# Reading substitutions in a nanobody against a bacterial Smr domain

The starting design is a nanobody (VHH) modelled against a bacterial Smr domain-containing protein, where it lies across a strand, a helix and the loop between them.

Target sequence: MNKYAQTPQATLDLHQHTQHQARAAVRAFLSESEHAGYNLVRIIVGRGIHSKEGPVLGDAVRALLRDADYEFRDAKIGEGAEGAIDVKL

Starting nanobody: QLQLVESGGGLVQAGGSLRLSCTASGSSPTMGWFRQGPGKEREFVASIWWSGGSTYYADSVKGRFTISRDNAKNTLYLQMNSLKSEDTAVYYCAAGTVFTGIGGFDHWGKGTRVTVSS

Here is the predicted structure of the unmutated complex.
């Protein structure tokens, strides 16, 4: 079986975070993941229509990743219930 | 199934200190403390990550409470200093199967009661 789809080695969950909290958590998570030698990690940002911050949070994380020149792609976790961003390190 | 057992709760006077402990039956990426006061919703207190030791605190406890973890013993601590009557609550140990700051905790202890008298 070909295993090109790698499972993330660590996952960060940003539910209930403000944008400020999320940026701080993402920076810490990426730093710790790089020190751990991880190659692929996942950040759960959610896409809730019930949250004013959901779409804004994902955009804030993507902007942070883009500004820091990380390679990333959108993903769905498990059965596609929540939005996520996979980051290649 | 991950099991979490809190201890260290009790009665303490305002301005005093108390240290809570939580023993886990296994490891997890994130552990934390929540609390629920009488008639209130459960609220986040503090959390800490397994690797790197990143910590997060609610604004109401920042500077007064310190979360720490002994990974070899699978034990989480909460040092509570300068206690106030509004800190009265049942304190719950929590664990997440992923890294998180504030949300995403999946496992909960039964709680330990802390009462701060004036």
């Amino acid at each position: 079986m070909n295993k090109y789809a790698q499972t993330p080695q660590a996952t960060l969950d940003l539910h209930q975070h403000t944008q400020h909290q999320a940026r701080a958590a993402v920076r810490a998570f990426l730093s710790e993941s790089e020190h751990a030698g991880y190659n692929l990690v996942r950040i759960i940002v959610g896409r809730g229509i019930h949250s004013k911050e959901g779409p804004v949070l994902g955009d804030a994380v993507r902007a942070l990743l883009r500004d820091a020149d990380y390679e990333f792609r959108d993903a769905k976790i498990g059965e596609g219930a929540e939005g996520a961003i996979d980051v290649k390190l | 199934q991950l099991q979490l057992v809190e201890s260290g709760g009790g009665l303490v006077q305002a301005g005093g200190s108390l240290r809570l402990s939580c023993t886990a039956s296994g490891s997890s990426p994130t552990m934390g403390w929540f609390r629920q006061g009488p008639g209130k919703e459960r609220e986040f207190v503090a959390s800490i990550w397994w690797s790197g030791g990143s910590t997060y605190y609610a604004d109401s406890v920042k500077g007064r409470f310190t979360i720490s973890r002994d990974n070899a013993k699978n034990t989480l601590y909460l040092q509570m200093n300068s206690l106030k009557s509004e800190d009265t609550a049942v304190y719950y140990c929590a664990a997440g199967t992923v890294f998180t700051g504030i949300g995403g905790f999946d496992h909960w202890g039964k709680g330990t009661r802390v009462t701060v008298s004036s």

Residues are numbered sequentially along each chain, without an antibody numbering scheme. All structures and binding verdicts here are computed, and none has been checked by experiment.

On the target's helix, binder Trp49 rests against Ala28, Phe29 and Glu32, and also reaches strand residue Leu12. Binder Ser54 hydrogen-bonds to target Glu32, and binder Tyr56 meets target Ala25.

Binder Phe99 nestles against target Ala10, Thr11, Leu12 and Phe29, while its backbone hydrogen-bonds to those of Thr11 and Asp13. On either side, binder Val98 touches target Thr11 and binder Thr100 hydrogen-bonds to the backbone of target Asp13. At the target's loop, His17 hydrogen-bonds with the backbone of binder Gly101, and Gln21 meets binder Ile102.

Each variant alters the binder and is compared with the template, the best design so far.

## Trp49 to Asp

Problem: After Trp49 to Asp, is the nanobody predicted to bind more or less avidly?

Solution: Less avidly, the prediction suggests. Tryptophan covers target Leu12, Ala28, Phe29 and Glu32, whereas the variant cannot be placed reliably. A short, negative side chain probably suits neither the nonpolar patch nor the nearby glutamate. Trp49 stays.

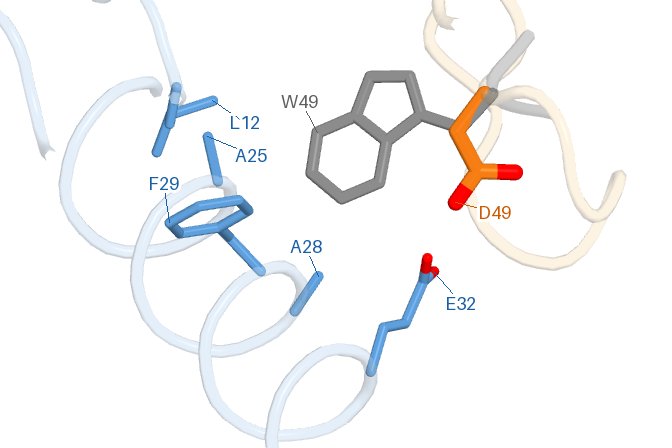
Trp49 to Asp is laid onto the template's pose, with the old side chain gray, the new one orange, and target Leu12, Ala25, Ala28, Phe29 and Glu32 blue. Throughout, dashed lines are the polar contacts of just the one model drawn; a bond that most other predictions lack is treated as absent in the text.

## Ile102 to Phe

Problem: Is Ile102 to Phe an upgrade?

Solution: Yes, a predicted upgrade. Isoleucine contacts only target Gln21, while phenylalanine also reaches Gln16 and His17. The broad ring plausibly covers this loop better, outweighing the loss of binder Ser54's hydrogen bond to target Glu32 and binder Phe99's contact with target Ala10. Phe102 enters the template.

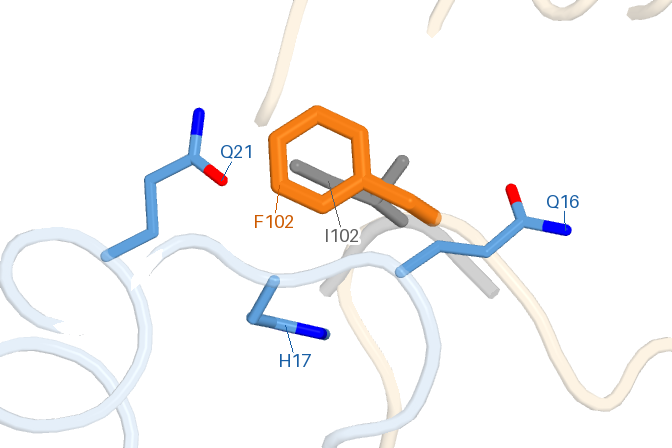
Ile102 to Phe is shown beside target Gln16, His17 and Gln21.

## Gly52 to His

Problem: Which label fits Gly52 to His: beneficial, detrimental or neutral?

Solution: Detrimental, by a large predicted margin. Glycine only grazes target Glu32, and histidine leaves no dependable binding arrangement. That faint contact explains little, but the binder's loop may need glycine's small size or backbone freedom. Gly52 stays.

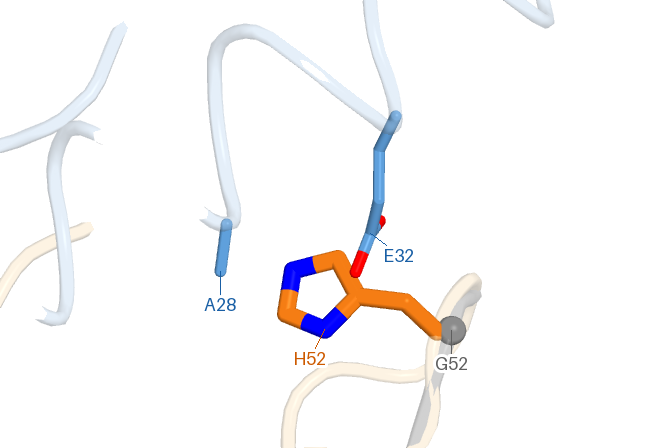
Gly52 to His is overlaid on the template's pose near target Ala28 and Glu32.

## Phe102 to Leu

Problem: Judge the Phe102 to Leu variant: does binding drop?

Solution: Yes, predicted binding drops sharply. Phenylalanine spans target Gln16, His17 and Gln21, but with leucine the nanobody's position is uncertain. Hydrophobicity alone seems insufficient here, and a flat face may matter. The template keeps Phe102.

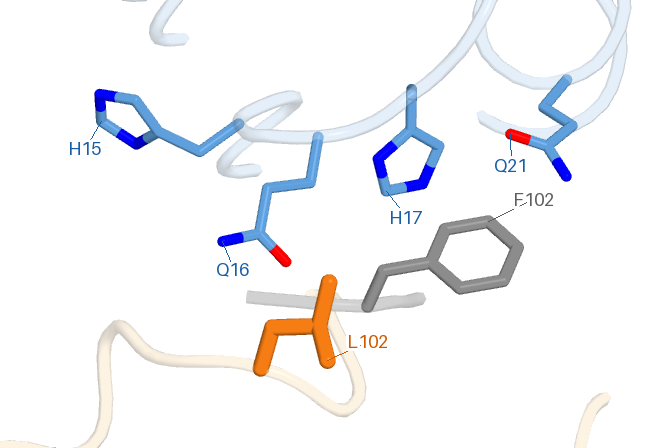
Phe102 to Leu appears with target His15, Gln16, His17 and Gln21.

## Tyr56 to Trp alongside Ser54

Problem: How would Tyr56 to Trp change the binder's engagement with the target?

Solution: It strengthens predicted engagement. In this template, tyrosine merely brushes target Ala25, whereas tryptophan lies across Ala24, Ala25 and Ala28. These small alanines probably offer a shallow nonpolar shelf for the larger ring.

Binder Ser54 regains its hydrogen bond to target Glu32, and binder Phe99 again touches target Ala10. Binder Trp49, Ser51 and Phe102 lose contacts with target Ala25, Glu32 and Gln16, respectively. Trp56 is carried forward.

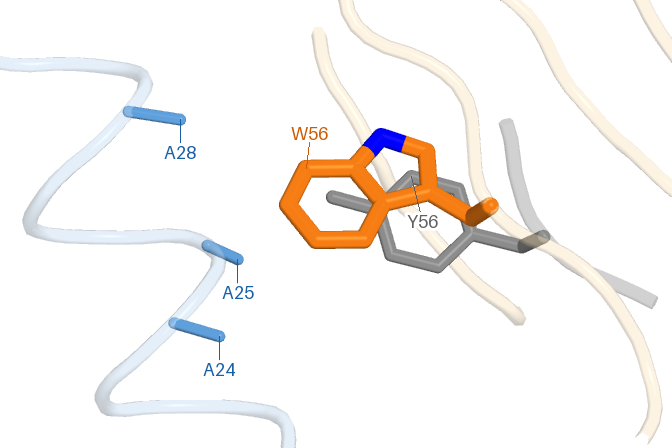
Tyr56 to Trp is shown against target Ala24, Ala25 and Ala28.

## Trp49 to Leu

Problem: After Trp49 to Leu, should the nanobody bind more or less avidly?

Solution: Much less avidly, as modelled. Tryptophan's contacts with target Leu12, Ala28, Phe29 and Glu32 give way to an unresolved interface. Leucine is nonpolar but may be too small to bridge strand and helix. Trp49 is retained.

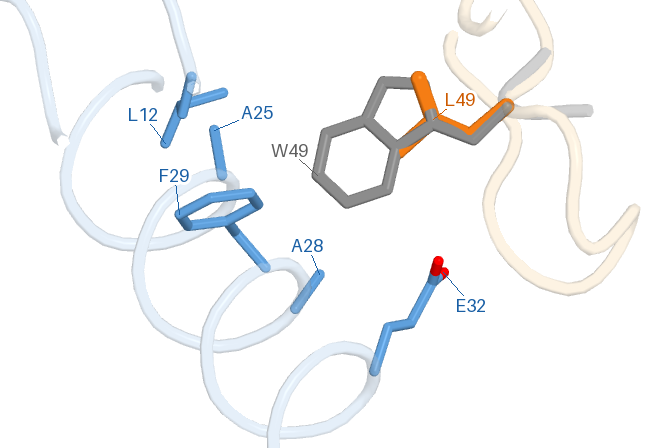
Trp49 to Leu is laid onto the template's pose beside target Leu12, Ala25, Ala28, Phe29 and Glu32.

## Ser54 to Tyr and Phe99 to His

Problem: Is Ser54 to Tyr with Phe99 to His an upgrade?

Solution: No, a large predicted downgrade. Tyr54 trades serine's hydrogen bond to target Glu32 for contact with Ala24 and Ala28. His99 keeps the backbone bonds and the contacts with target Leu12 and Phe29, loses Ala10, and hydrogen-bonds to Glu32.

Nearby, binder Trp56 exchanges target Ala24 and Ala28 for Gln21, binder Trp49 exchanges target Glu32 for Ala25, and binder Ser51 bonds to target Glu32. A polar ring in a nonpolar site could be costly, as could competition between binder Tyr54 and Trp56. Neither substitution is isolated, and the template stands.

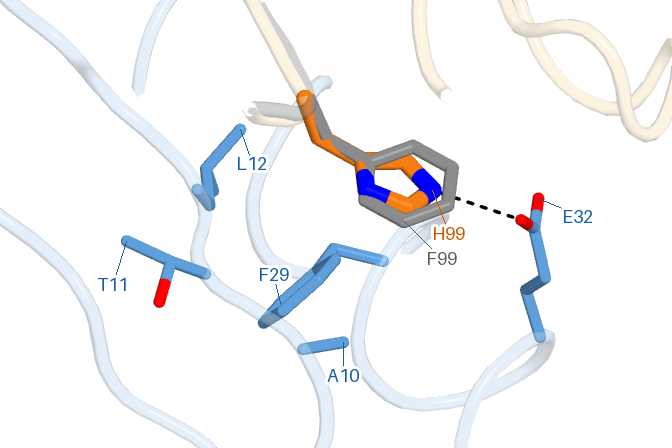
Phe99 to His appears among target Ala10, Thr11, Leu12, Phe29 and Glu32.

## Ser54 to Tyr and Trp56 to Tyr

Problem: Is Ser54 to Tyr with Trp56 to Tyr beneficial, detrimental or neutral?

Solution: Beneficial, by prediction. Tyr54 gives up serine's bond to target Glu32 and settles on Ala25 and Ala28. Position 56 leaves the alanines, and its tyrosine both leans on and hydrogen-bonds to target His17. The two rings appear to divide the work between helix and loop.

Binder Trp49 gains target Ala25, and binder Phe102 gains target Gln16. Binder Thr100 and Gly101 lose their hydrogen bonds to target Asp13 and His17, respectively. Both tyrosines enter the template and share the credit.

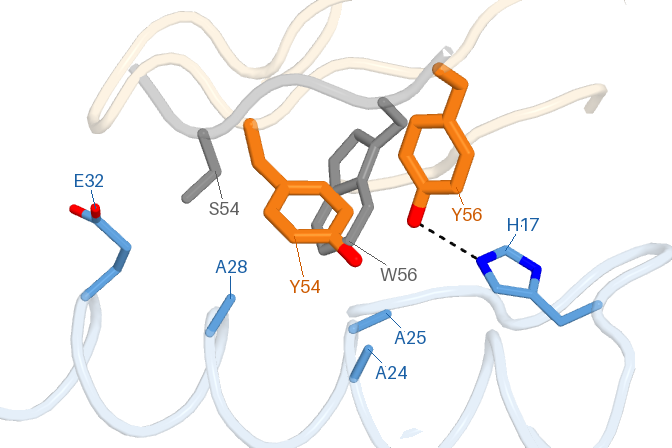
Ser54 to Tyr and Trp56 to Tyr are shown with target His17, Ala24, Ala25, Ala28 and Glu32.

## Tyr56 to Trp alongside Tyr54

Problem: Judge Tyr56 to Trp in this template: does binding drop?

Solution: Yes, computed binding falls steeply. Tyrosine's packing and hydrogen bond with target His17 are replaced by contact with Ala25, although binder Thr100 recovers its bond to target Asp13. The same substitution helps alongside Ser54, so context matters. With binder Tyr54 on the alanine shelf, tryptophan probably has little to gain, and it lacks tyrosine's hydroxyl. Tyr56 stays.

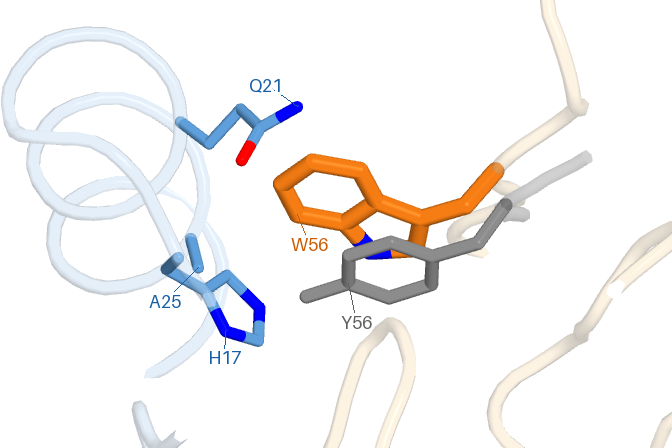
Tyr56 to Trp appears near target His17, Gln21 and Ala25.

## Gly104 to Asn

Problem: How would Gly104 to Asn change engagement with the target?

Solution: It leaves predicted engagement about the same. Glycine has no consistent contact, while asparagine hydrogen-bonds to target Asp13. The new bond may only repay the cost of taking both polar groups away from water. The template keeps Gly104.

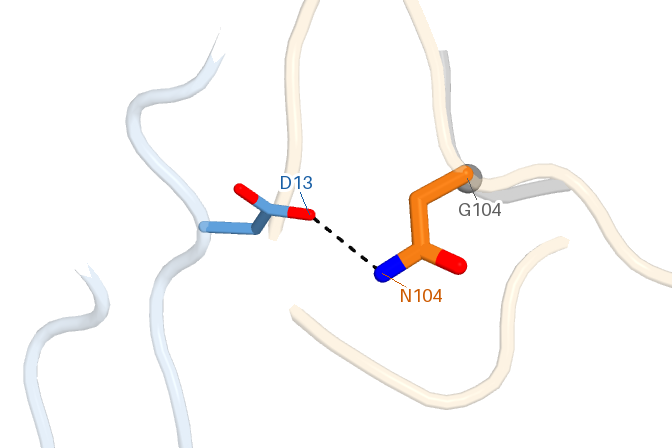
Gly104 to Asn is shown beside target Asp13.

## Tyr54 to Trp and Phe99 to Ile

Problem: After Tyr54 to Trp and Phe99 to Ile, is binding more or less avid?

Solution: It is expected to be far less avid. Tyr54 covers target Ala25 and Ala28, and Phe99 joins the target's strand to its Phe29, but the variant has no trustworthy placement. Extra bulk at 54 or the missing ring at 99 could be responsible. Neither substitution is kept.

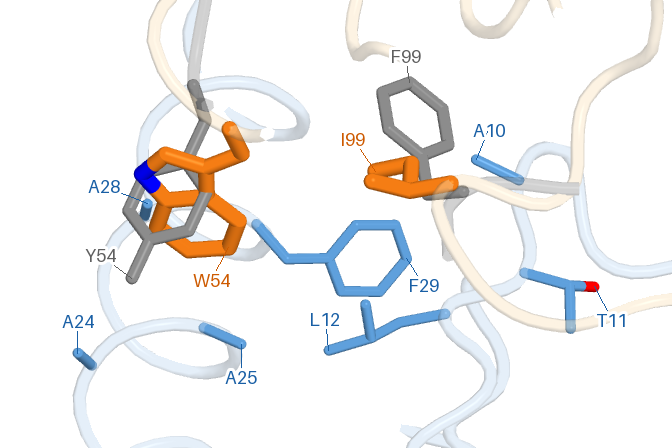
Tyr54 to Trp and Phe99 to Ile appear with target residues including Leu12, Ala25, Ala28 and Phe29.

## Tyr54 to Asn and Phe102 to Asp

Problem: Is Tyr54 to Asn with Phe102 to Asp an upgrade?

Solution: No, a severe downgrade in the prediction. The original rings cover the target's helix alanines and its Gln16, His17 and Gln21, and no convincing complex emerges without them. Small polar replacements probably sacrifice too much packing, though their separate effects are unknown. The template is unchanged.

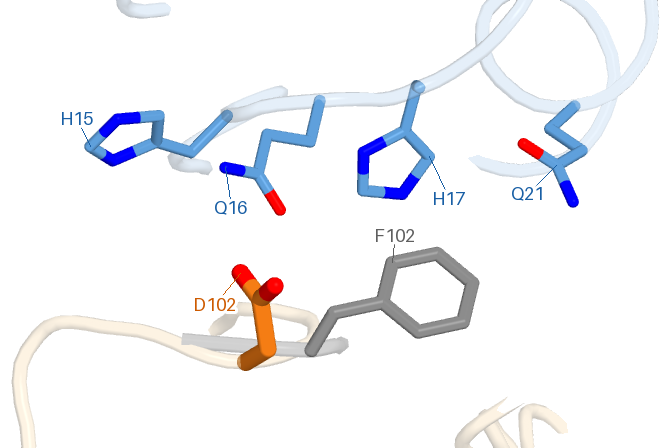
Phe102 to Asp is shown near target His15, Gln16, His17 and Gln21.

## Ser51 to Gly and Gly52 to Asn

Problem: Which label fits Ser51 to Gly with Gly52 to Asn: beneficial, detrimental or neutral?

Solution: Strongly detrimental, as computed. Both original residues only skim target Glu32, and the variant's placement is unclear, so contacts do not explain the result. Losing Gly52 may again disturb the binder's loop, though position 51 could contribute. Both original residues stay.

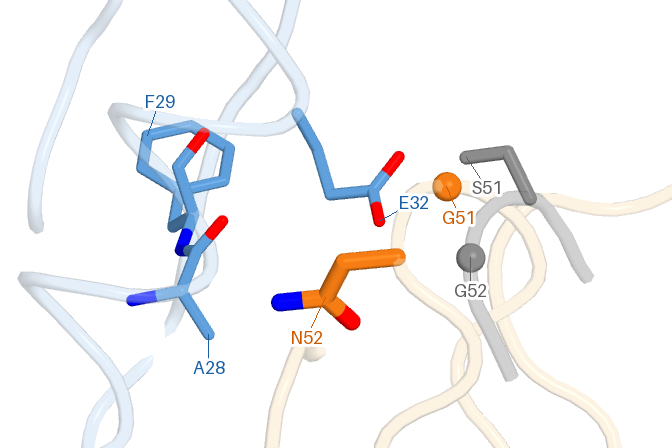
Ser51 to Gly and Gly52 to Asn are overlaid on the template's pose near target Ala28, Phe29 and Glu32.

## Phe99 to Tyr and Gly101 to Arg

Problem: Judge Phe99 to Tyr with Gly101 to Arg: does binding drop?

Solution: Yes, modelled binding drops heavily. Phe99 fits against target Ala10, Thr11, Leu12 and Phe29, while Gly101 lightly meets target Asp13 and His17. The replacements cannot be located with confidence. A buried hydroxyl or a crowded arginine might be at fault, and neither is adopted.

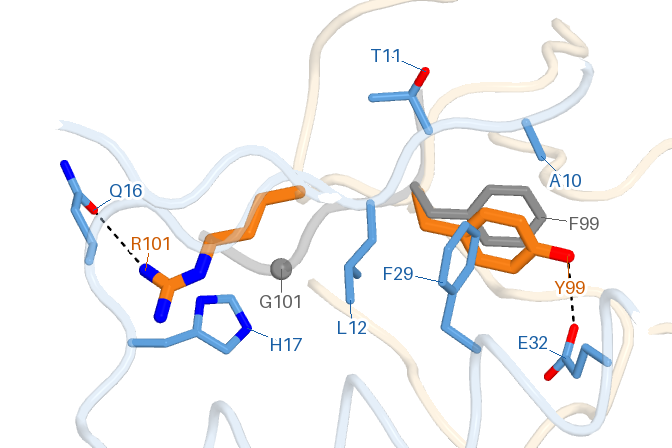
Phe99 to Tyr and Gly101 to Arg appear with target residues including Leu12, Gln16, His17 and Phe29.

## Trp49 to Phe

Problem: How would Trp49 to Phe change engagement with the target?

Solution: It greatly weakens predicted engagement. Tryptophan now spans target Leu12, Ala25, Ala28 and Phe29, while phenylalanine yields no well-defined interface. Aromatic character alone appears insufficient without the reach of the double ring. Trp49 stays.

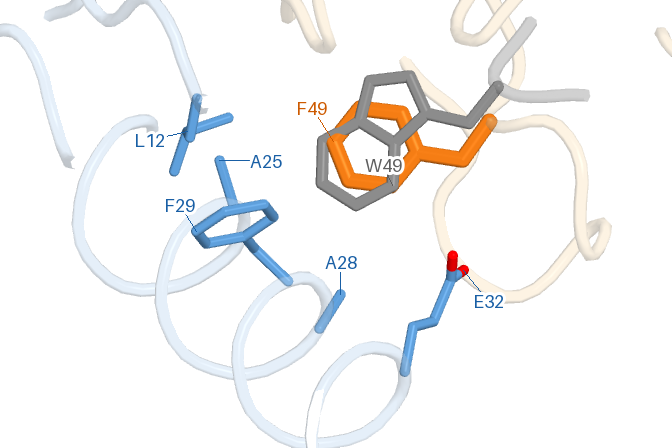
Trp49 to Phe is shown among target Leu12, Ala25, Ala28, Phe29 and Glu32.

## Trp49 to Ile

Problem: After Trp49 to Ile, does the nanobody bind more or less avidly?

Solution: Far less avidly, according to the prediction. Tryptophan's bridge from target Leu12 to the helix has no reliable counterpart in this variant. Like leucine, compact and branched isoleucine probably covers too little of the patch. The template stands.

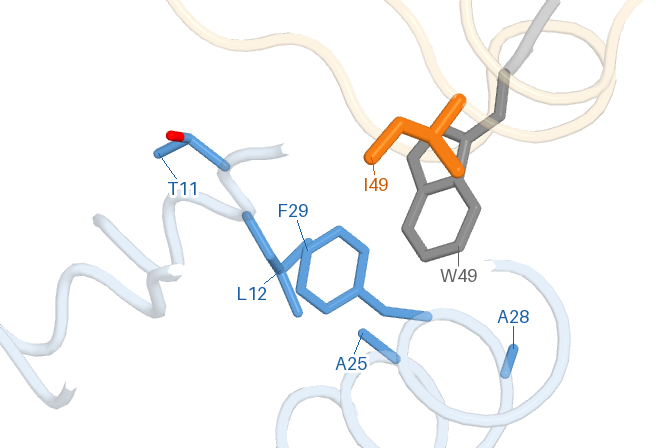
Trp49 to Ile appears beside target Thr11, Leu12, Ala25, Ala28 and Phe29.

## Trp49 to Tyr and Phe99 to Ile

Problem: Is Trp49 to Tyr with Phe99 to Ile an upgrade?

Solution: No, a major predicted downgrade. Both original rings press on target Leu12 and Phe29, and the variant finds no clear seat. Shrinking both may hollow out the interface's nonpolar core, but the loss cannot be assigned to either alone. Neither is carried forward.

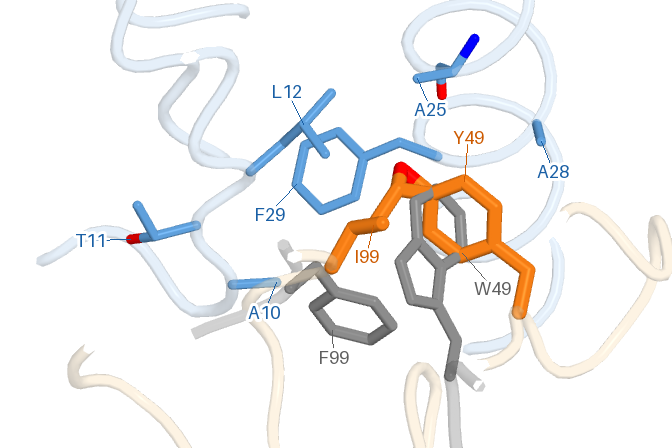
Trp49 to Tyr and Phe99 to Ile are shown with target residues including Leu12, Ala28 and Phe29.

## Trp49 to Phe and Phe102 to Tyr

Problem: Is Trp49 to Phe with Phe102 to Tyr beneficial, detrimental or neutral?

Solution: Highly detrimental, as modelled. Trp49's contacts around target Phe29 and Phe102's around target His17 give way to an uncertain arrangement. Trp49 to Phe is very damaging by itself, so this variant says little about tyrosine at 102. The template is retained.

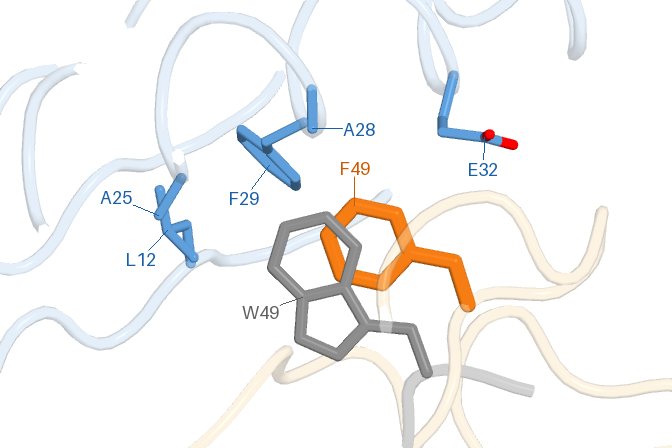
Trp49 to Phe appears against target Leu12, Ala25, Ala28, Phe29 and Glu32.

## The overall best design

The best of the series carries Ser54 to Tyr and Ile102 to Phe, with position 56 back at its starting tyrosine. It is predicted to bind far better than the start, through a confidently modelled interface.

Final nanobody: QLQLVESGGGLVQAGGSLRLSCTASGSSPTMGWFRQGPGKEREFVASIWWSGGYTYYADSVKGRFTISRDNAKNTLYLQMNSLKSEDTAVYYCAAGTVFTGFGGFDHWGKGTRVTVSS

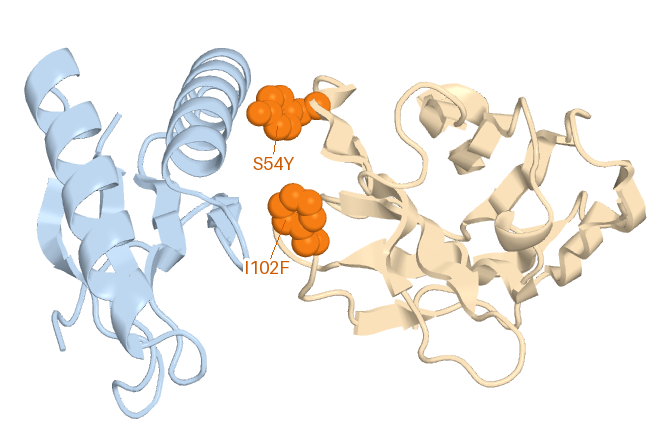
The final complex shows the target in pale blue and the binder in pale orange, with side chains that differ from the start as orange spheres.

## What this target wants from a binder

The predictions favor an aromatic core over target Leu12 and Phe29. Binder position 49 appears to need tryptophan, since aspartate, leucine, isoleucine and phenylalanine each fare worse. Binder Phe99 completes the core and pairs its backbone with the target's strand, beside binder Val98. Phenylalanine is the supported choice at 99, although its replacements all come with a second substitution.

Around the core, the predictions favor binder Phe102 across target Gln16, His17 and Gln21, binder Tyr54 on target Ala25 and Ala28, and binder Tyr56 hydrogen-bonded to target His17. Positions 54 and 56 are best chosen together.

They disfavor smaller side chains at binder position 49, aliphatic ones at 102, tryptophan at 56 beside Tyr54, and replacing Gly52. An added hydrogen bond at the edge, as from Asn104, brings no clear predicted gain. Overall, they favor rings that each fit their own part of the target's surface without crowding one another.